The target was a bacterial KaiC-like domain-containing protein.

Target sequence: MNNINEKLAQMSGGEVIAIDVPADGIMRANVEIIKNLHAQGYVGVYIALSKNYQELAQIFDYAGIDKTKLYIVDGISNVYGSALSKLPNVKYVDSPSAIKTIDGAVKDFLDTIQGDKKFVLLDSATVLLLYNSFEQVVSLCGMLSERAKKDRSVCIIMSLFLGVPNKKMSEGLVAVVDEFVSFS

Starting binder sequence: MKLTKKERKERTRRGVRSEREELNAPEKRVDKYHKKGTVDDEEYNNFKRRKKALDKSLDEAAK

Folding the sequences together gives this model.
Amino acid sequence: MNNINEKLAQMSGGEVIAIDVPADGIMRANVEIIKNLHAQGYVGVYIALSKNYQELAQIFDYAGIDKTKLYIVDGISNVYGSALSKLPNVKYVDSPSAIKTIDGAVKDFLDTIQGDKKFVLLDSATVLLLYNSFEQVVSLCGMLSERAKKDRSVCIIMSLFLGVPNKKMSEGLVAVVDEFVSFS
Amino acid sequence: MKLTKKERKERTRRGVRSEREELNAPEKRVDKYHKKGTVDDEEYNNFKRRKKALDKSLDEAAK
């Protein structure tokens, strides 16, 4: 299954897509997505809810990702009391439960990016359910989706695992995403 | 590449196992910080309730 590569090649701005991938494939999928979009000239905002910035930086360095083309919203370092690197491309929010603050940090970074090719990568909607009600998760996803609808320079990519029979989550996300794409 | 029904089931079960492993790290962290007193009882109980619900969904997917 290589639907994501075909979808990424067809992106022209304003898309809101959900990527269904098992947890052990999410990081590889995200790296592949970032590299593909960077090669097309996009600059991204990465919402980090599974791994904090320190963990991600190591993965990105190993994978050869240009970190100057990424802005990180770190939602978990503060919860664990981790040492926070003071970097202009990283914002630390208080917790993964602070969905309005997460969205605000995304907006601030999107406003910083020059040009008309921007993406937001949410890693991941499933992990948000550990910290938020279902309604709050859909609300954050809806706020991000509205940004792409109002500003066609922005694409939204959401990673999650839909292999579980979570009908409520699927139905909630159908209203906010344009397409569900399987990653193999 | 077209997978058989048996092969699709095996991929799903691997994905469920992978998802459980990813949820363990956040759970270990909340346990640690609740013990230290920096995560209060309400936040801890909410997390545990949500984790249990996700585990139930994973159990159903793996059958």

All structures and binding changes below were computed by a model, and none was observed experimentally.

## Mutant 1: L58E

L58, on the binder's second helix, packed against target F161 and V164. In the model, L58E made the binder far less sticky toward the target. No reliable bound pose emerged, probably because a carboxylate is costly to bury against nonpolar side chains. The starting design remained the reference.

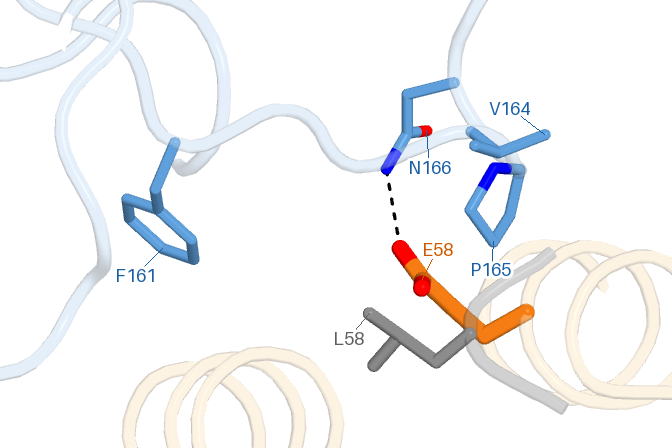
L58E near target F161 and V164, with the old side chain in gray, the new one in orange and target residues in blue. Only one of the repeated predictions is pictured each time, with dashes for its possible hydrogen bonds; a bond that most other predictions lack is treated as absent in the text.

## Mutant 2: L23A and P26L

Binder L23 and P26, in the first helix, both rested on target L130. With L23A and P26L, predicted engagement was roughly preserved. A23 only grazed target L130, while L26 reached target V127. A loss at one position may have offset a gain at the other, but the pair could not establish that. Neither mutation was kept.

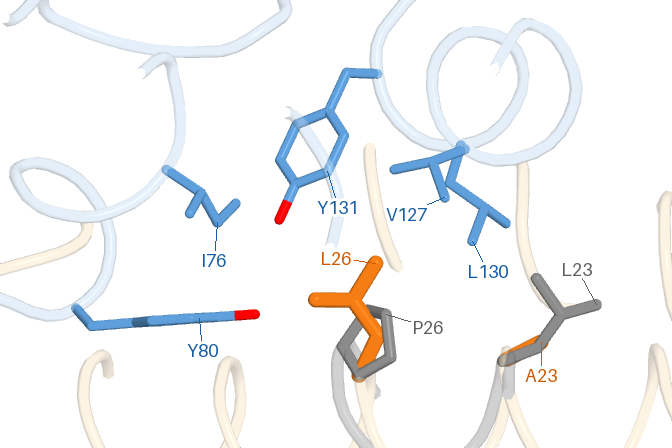
L23A and P26L beside target V127, L130 and Y131.

## Mutant 3: Y33R and L58I

Y33, in the binder's first helix, packed on target Y80 and hydrogen-bonded to its backbone; L58 lay against target F161 and V164. A quick computational pass on Y33R with L58I suggested little change in binding. R33 made equivalent contacts with target V79 instead, and I58 had no stable partner. This hinted that L58E had suffered more from added charge than from lost packing. The reference stayed the same.

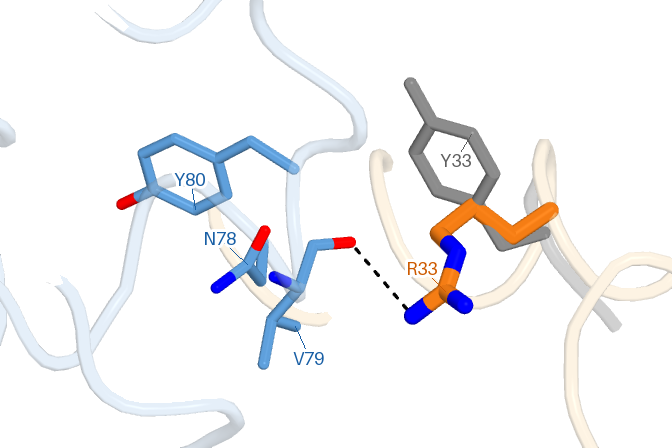
Y33R beside target N78, V79 and Y80.

## Mutant 4: R50S

R50, in the binder's second helix, lay along target L129, L130, Y131 and N132 and hydrogen-bonded to the N132 backbone. In our screen, R50S was predicted to weaken binding. The model could not place this mutant with confidence. Serine was presumably too short to replace arginine's packing or reach that backbone, and it was dropped.

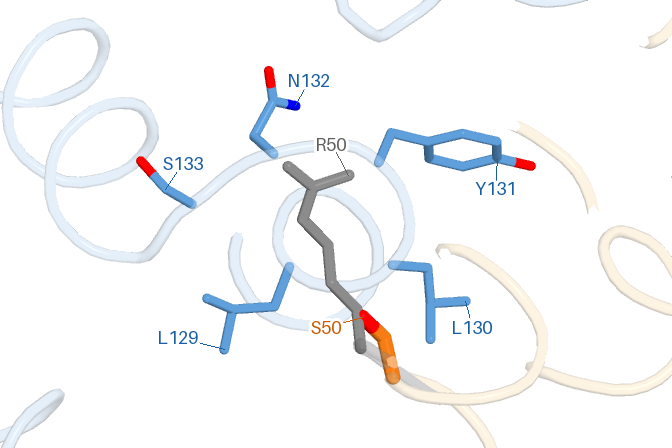
R50S next to target residues L129 through S133.

## Mutant 5: R50K and L58D

This mutant changed both binder R50, which spanned target L129 through N132, and binder L58, next to target F161 and V164. R50K with L58D left the modelled binder much less sticky. It had no dependable pose and was discarded. Aspartate may have repeated glutamate's problem at 58, and lysine lacks arginine's broad hydrogen-bonding group, but their effects could not be separated.

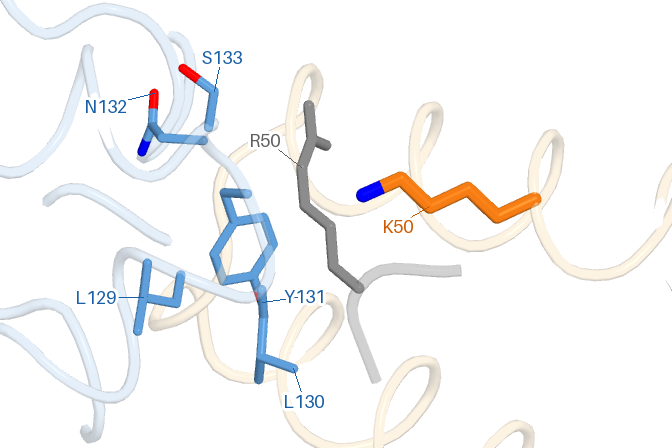
R50K laid onto the reference pose, near target L129 through S133.

## Mutant 6: E19A

E19, in the binder's first helix, touched target A23 and F161 and hydrogen-bonded to the A23 backbone. Once the binder took on E19A, its predicted engagement was greatly enhanced. A19 packed on target F161 and L162. Binder E22 and L23 also reached F161, although V16 lost it. Removing a long, charged side chain apparently let the helix settle against this hydrophobic patch, outweighing the lost hydrogen bond. This mutant became the reference.

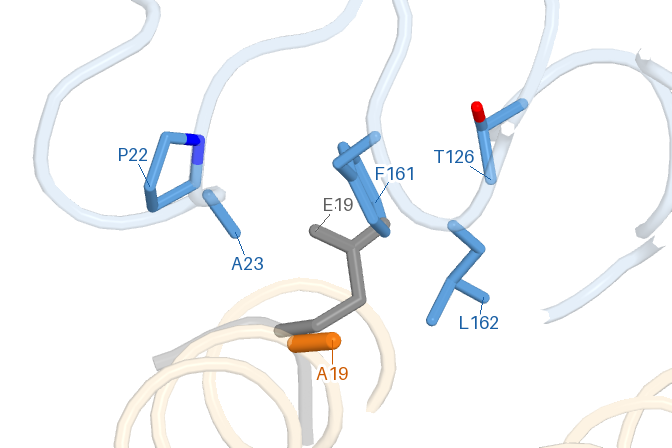
E19A among target A23, F161 and L162.

## Mutant 7: L23M

Binder L23 now bridged target L130 and F161. On a computational pass, L23M seemed to hurt binding. M23 kept L130 but lost F161, and binder L54 came away from target L129. Branched leucine probably filled this space better than the slimmer, more flexible methionine, so it stayed.

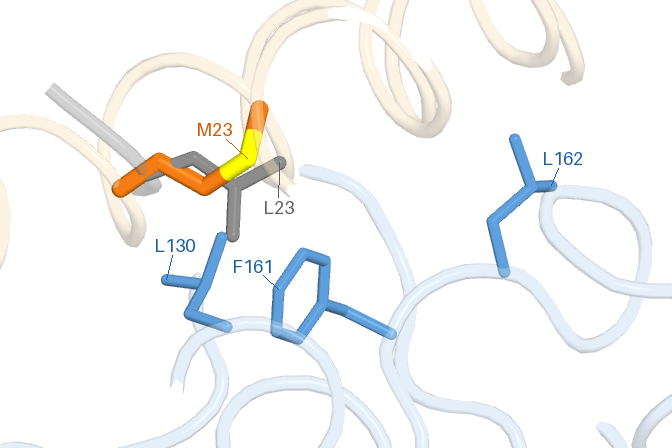
L23M near target L130, F161 and L162.

## Mutant 8: A19Y

Binder A19 sat against target F161 and L162. The screen predicted that A19Y would sharply weaken binding. Y19 touched target T126, F161 and V164, but binder E22 and L23 lost F161. Like the original glutamate, tyrosine seemed too large to let its neighbours close in. Alanine was retained.

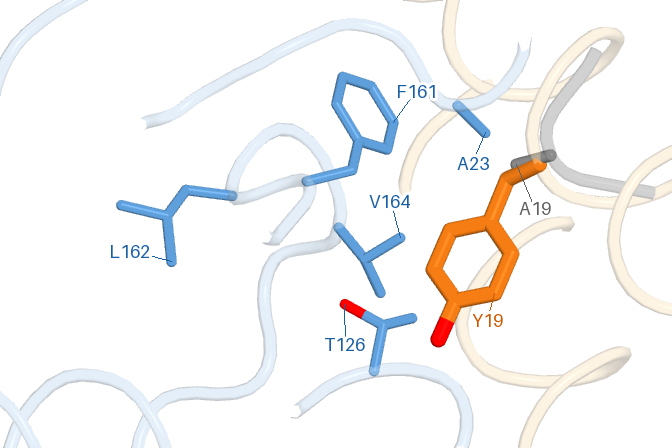
A19Y near target T126, F161, L162 and V164.

## Mutant 9: S18A and E43L

S18, in the binder's first helix, packed on target D24, while E43, in the second, had no consistent target contact. Together, S18A and E43L rendered the binder stickier in the model. A18 still touched D24, L43 packed on target V79, and binder T38 met target Y80. Leucine may have extended the hydrophobic interface and alanine may have steadied the helix, but neither was tested alone. Both entered the reference.

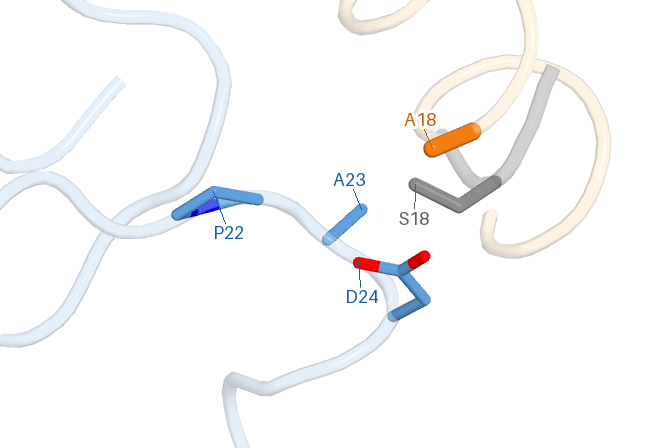
S18A beside target P22, A23 and D24.

## Mutant 10: P26L

Binder P26 still rested on target L130. With P26L introduced by itself, engagement was expected to improve. L26 covered target V127 and L130, binder E22 gained a hydrogen bond to target S50, and binder L43 reached target Y131. Leucine likely offered more nonpolar surface and a more regular helix than proline. In mutant 2, L23A may have masked this benefit, though the background also differed. This mutant became the reference.

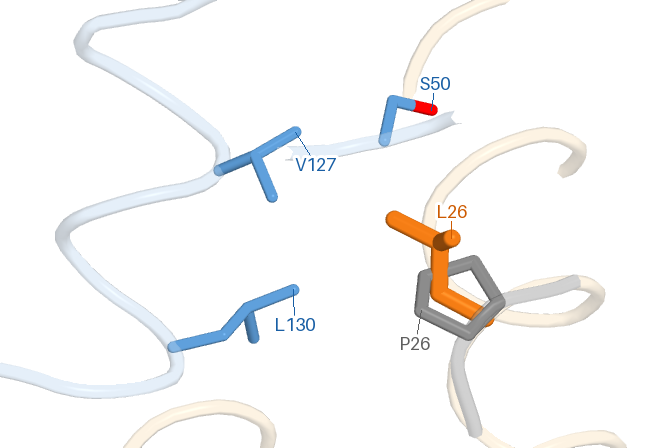
P26L near target S50, V127 and L130.

## Mutant 11: A18K and L54K

Binder A18 touched target D24, and L54, in the second helix, nestled against target L129, L130 and L162. In a quick calculation, A18K with L54K appeared to hurt binding badly. No trustworthy pose was found, and the pair was dropped. Burying lysine among those leucines was the likelier problem, although A18K could not be cleared.

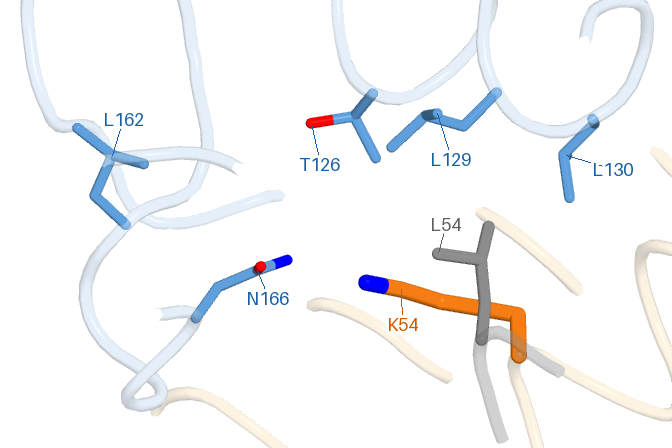
L54K among target L129, L130 and L162.

## Mutant 12: K51L

K51, in the binder's second helix, packed on target L130. Our screen predicted weaker binding for K51L. L51 still touched L130, and binder R29 gained a salt bridge to target E55. However, binder L26 lost target V127 and L130, and binder E22 lost its bond to target S50. Lysine had paired with E22 within the starting binder, so it may have helped align the helices. It was kept.

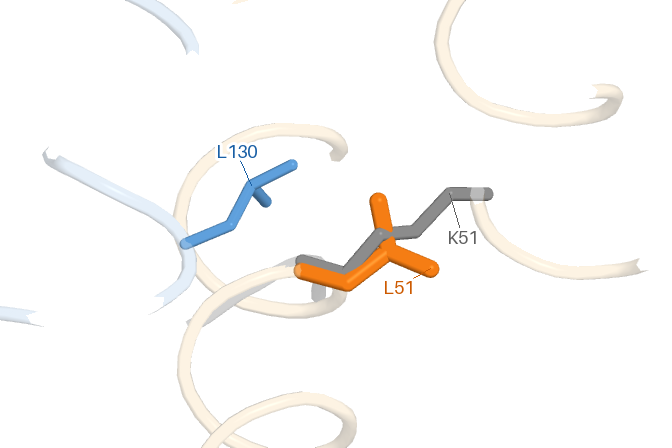
K51L beside target L130.

## Mutant 13: E22D and L43I

E22, in the binder's first helix, packed on target A23 and F161 and hydrogen-bonded to target S50; binder L43 touched target V79 and Y131. E22D with L43I made the modelled binder far less sticky. D22 retained only A23, I43 merely brushed V79, and binder V30 and V39 lost target Y80. Both replacements conserved chemistry but seemed to lack reach, and either could have dominated. The reference was unchanged.

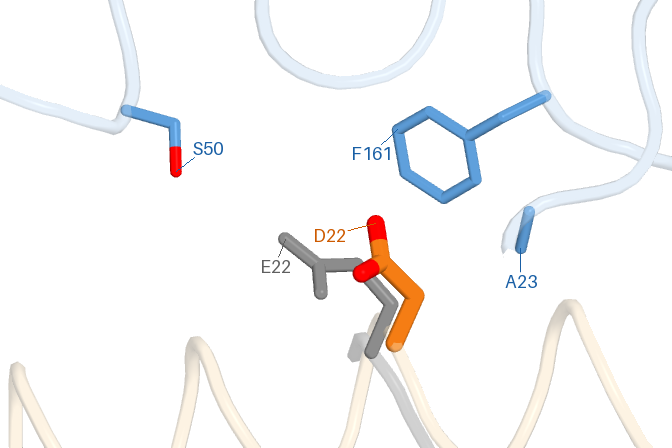
E22D near target A23, S50 and F161.

## Mutant 14: S57R

S57, late in the binder's second helix, only skimmed target P165 and N166. With S57R, engagement was predicted to stay about the same. R57 found no lasting target contact, suggesting that it faced solvent at the interface edge. It was not carried forward.

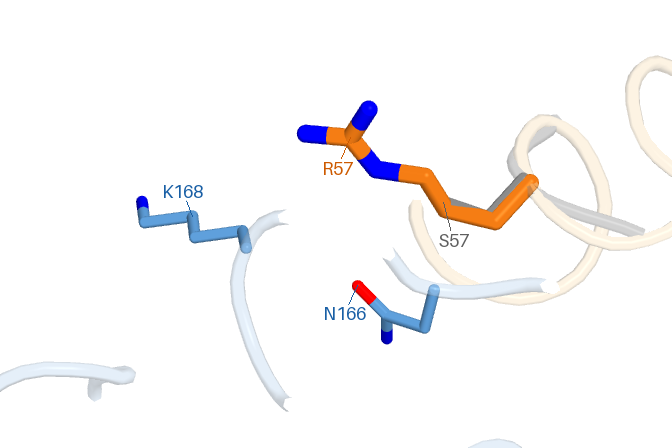
S57R near target N166 and K168.

## Mutant 15: L23H

Binder L23 again lay between target L130 and F161. A computational pass on L23H pointed to much poorer binding. H23 kept only L130. Binder E22 lost target F161, L26 lost target L130, and R50 lost a hydrogen bond to the target Y131 backbone. A polar, rigid ring probably suited this greasy space even less than methionine had. Leucine stayed.

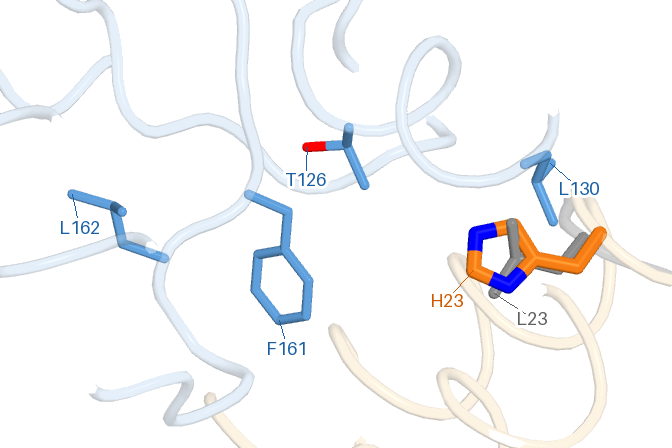
L23H among target L130, F161 and L162.

## Final design

The best design was mutant 10, carrying S18A, E19A, P26L and E43L. It had a confidently modelled interface and was predicted to bind far better than the start.

Final binder sequence: MKLTKKERKERTRRGVRAAREELNALEKRVDKYHKKGTVDDELYNNFKRRKKALDKSLDEAAK

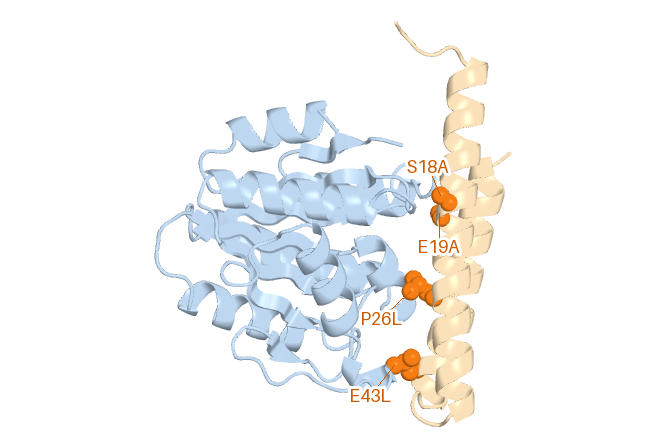
The final complex, with the target in pale blue, the binder in pale orange and side chains that differ from the start as orange spheres.

The predictions favored close nonpolar packing around target V127, L129, L130, F161 and L162. On the binder, that meant a small alanine at 19, leucine at 23 and 26, and probably hydrophobic residues at 54 and 58. Binder A18 and L43 were favored as a pair, with L43 reaching target V79 and Y131. Binder F47 packed on target L130 and Y131, and R29, V30 and V39 on target Y80, but none was varied.

Among the binder's polar residues, the model preferred R50 along the target's Y131 and N132 backbone, K51 beside target L130 and, less certainly, E22 within reach of target S50. Positions 33 and 57 appeared tolerant of arginine. It disfavored bulk at 19, methionine or histidine at 23, serine at 50, and charge at 58 and probably 54.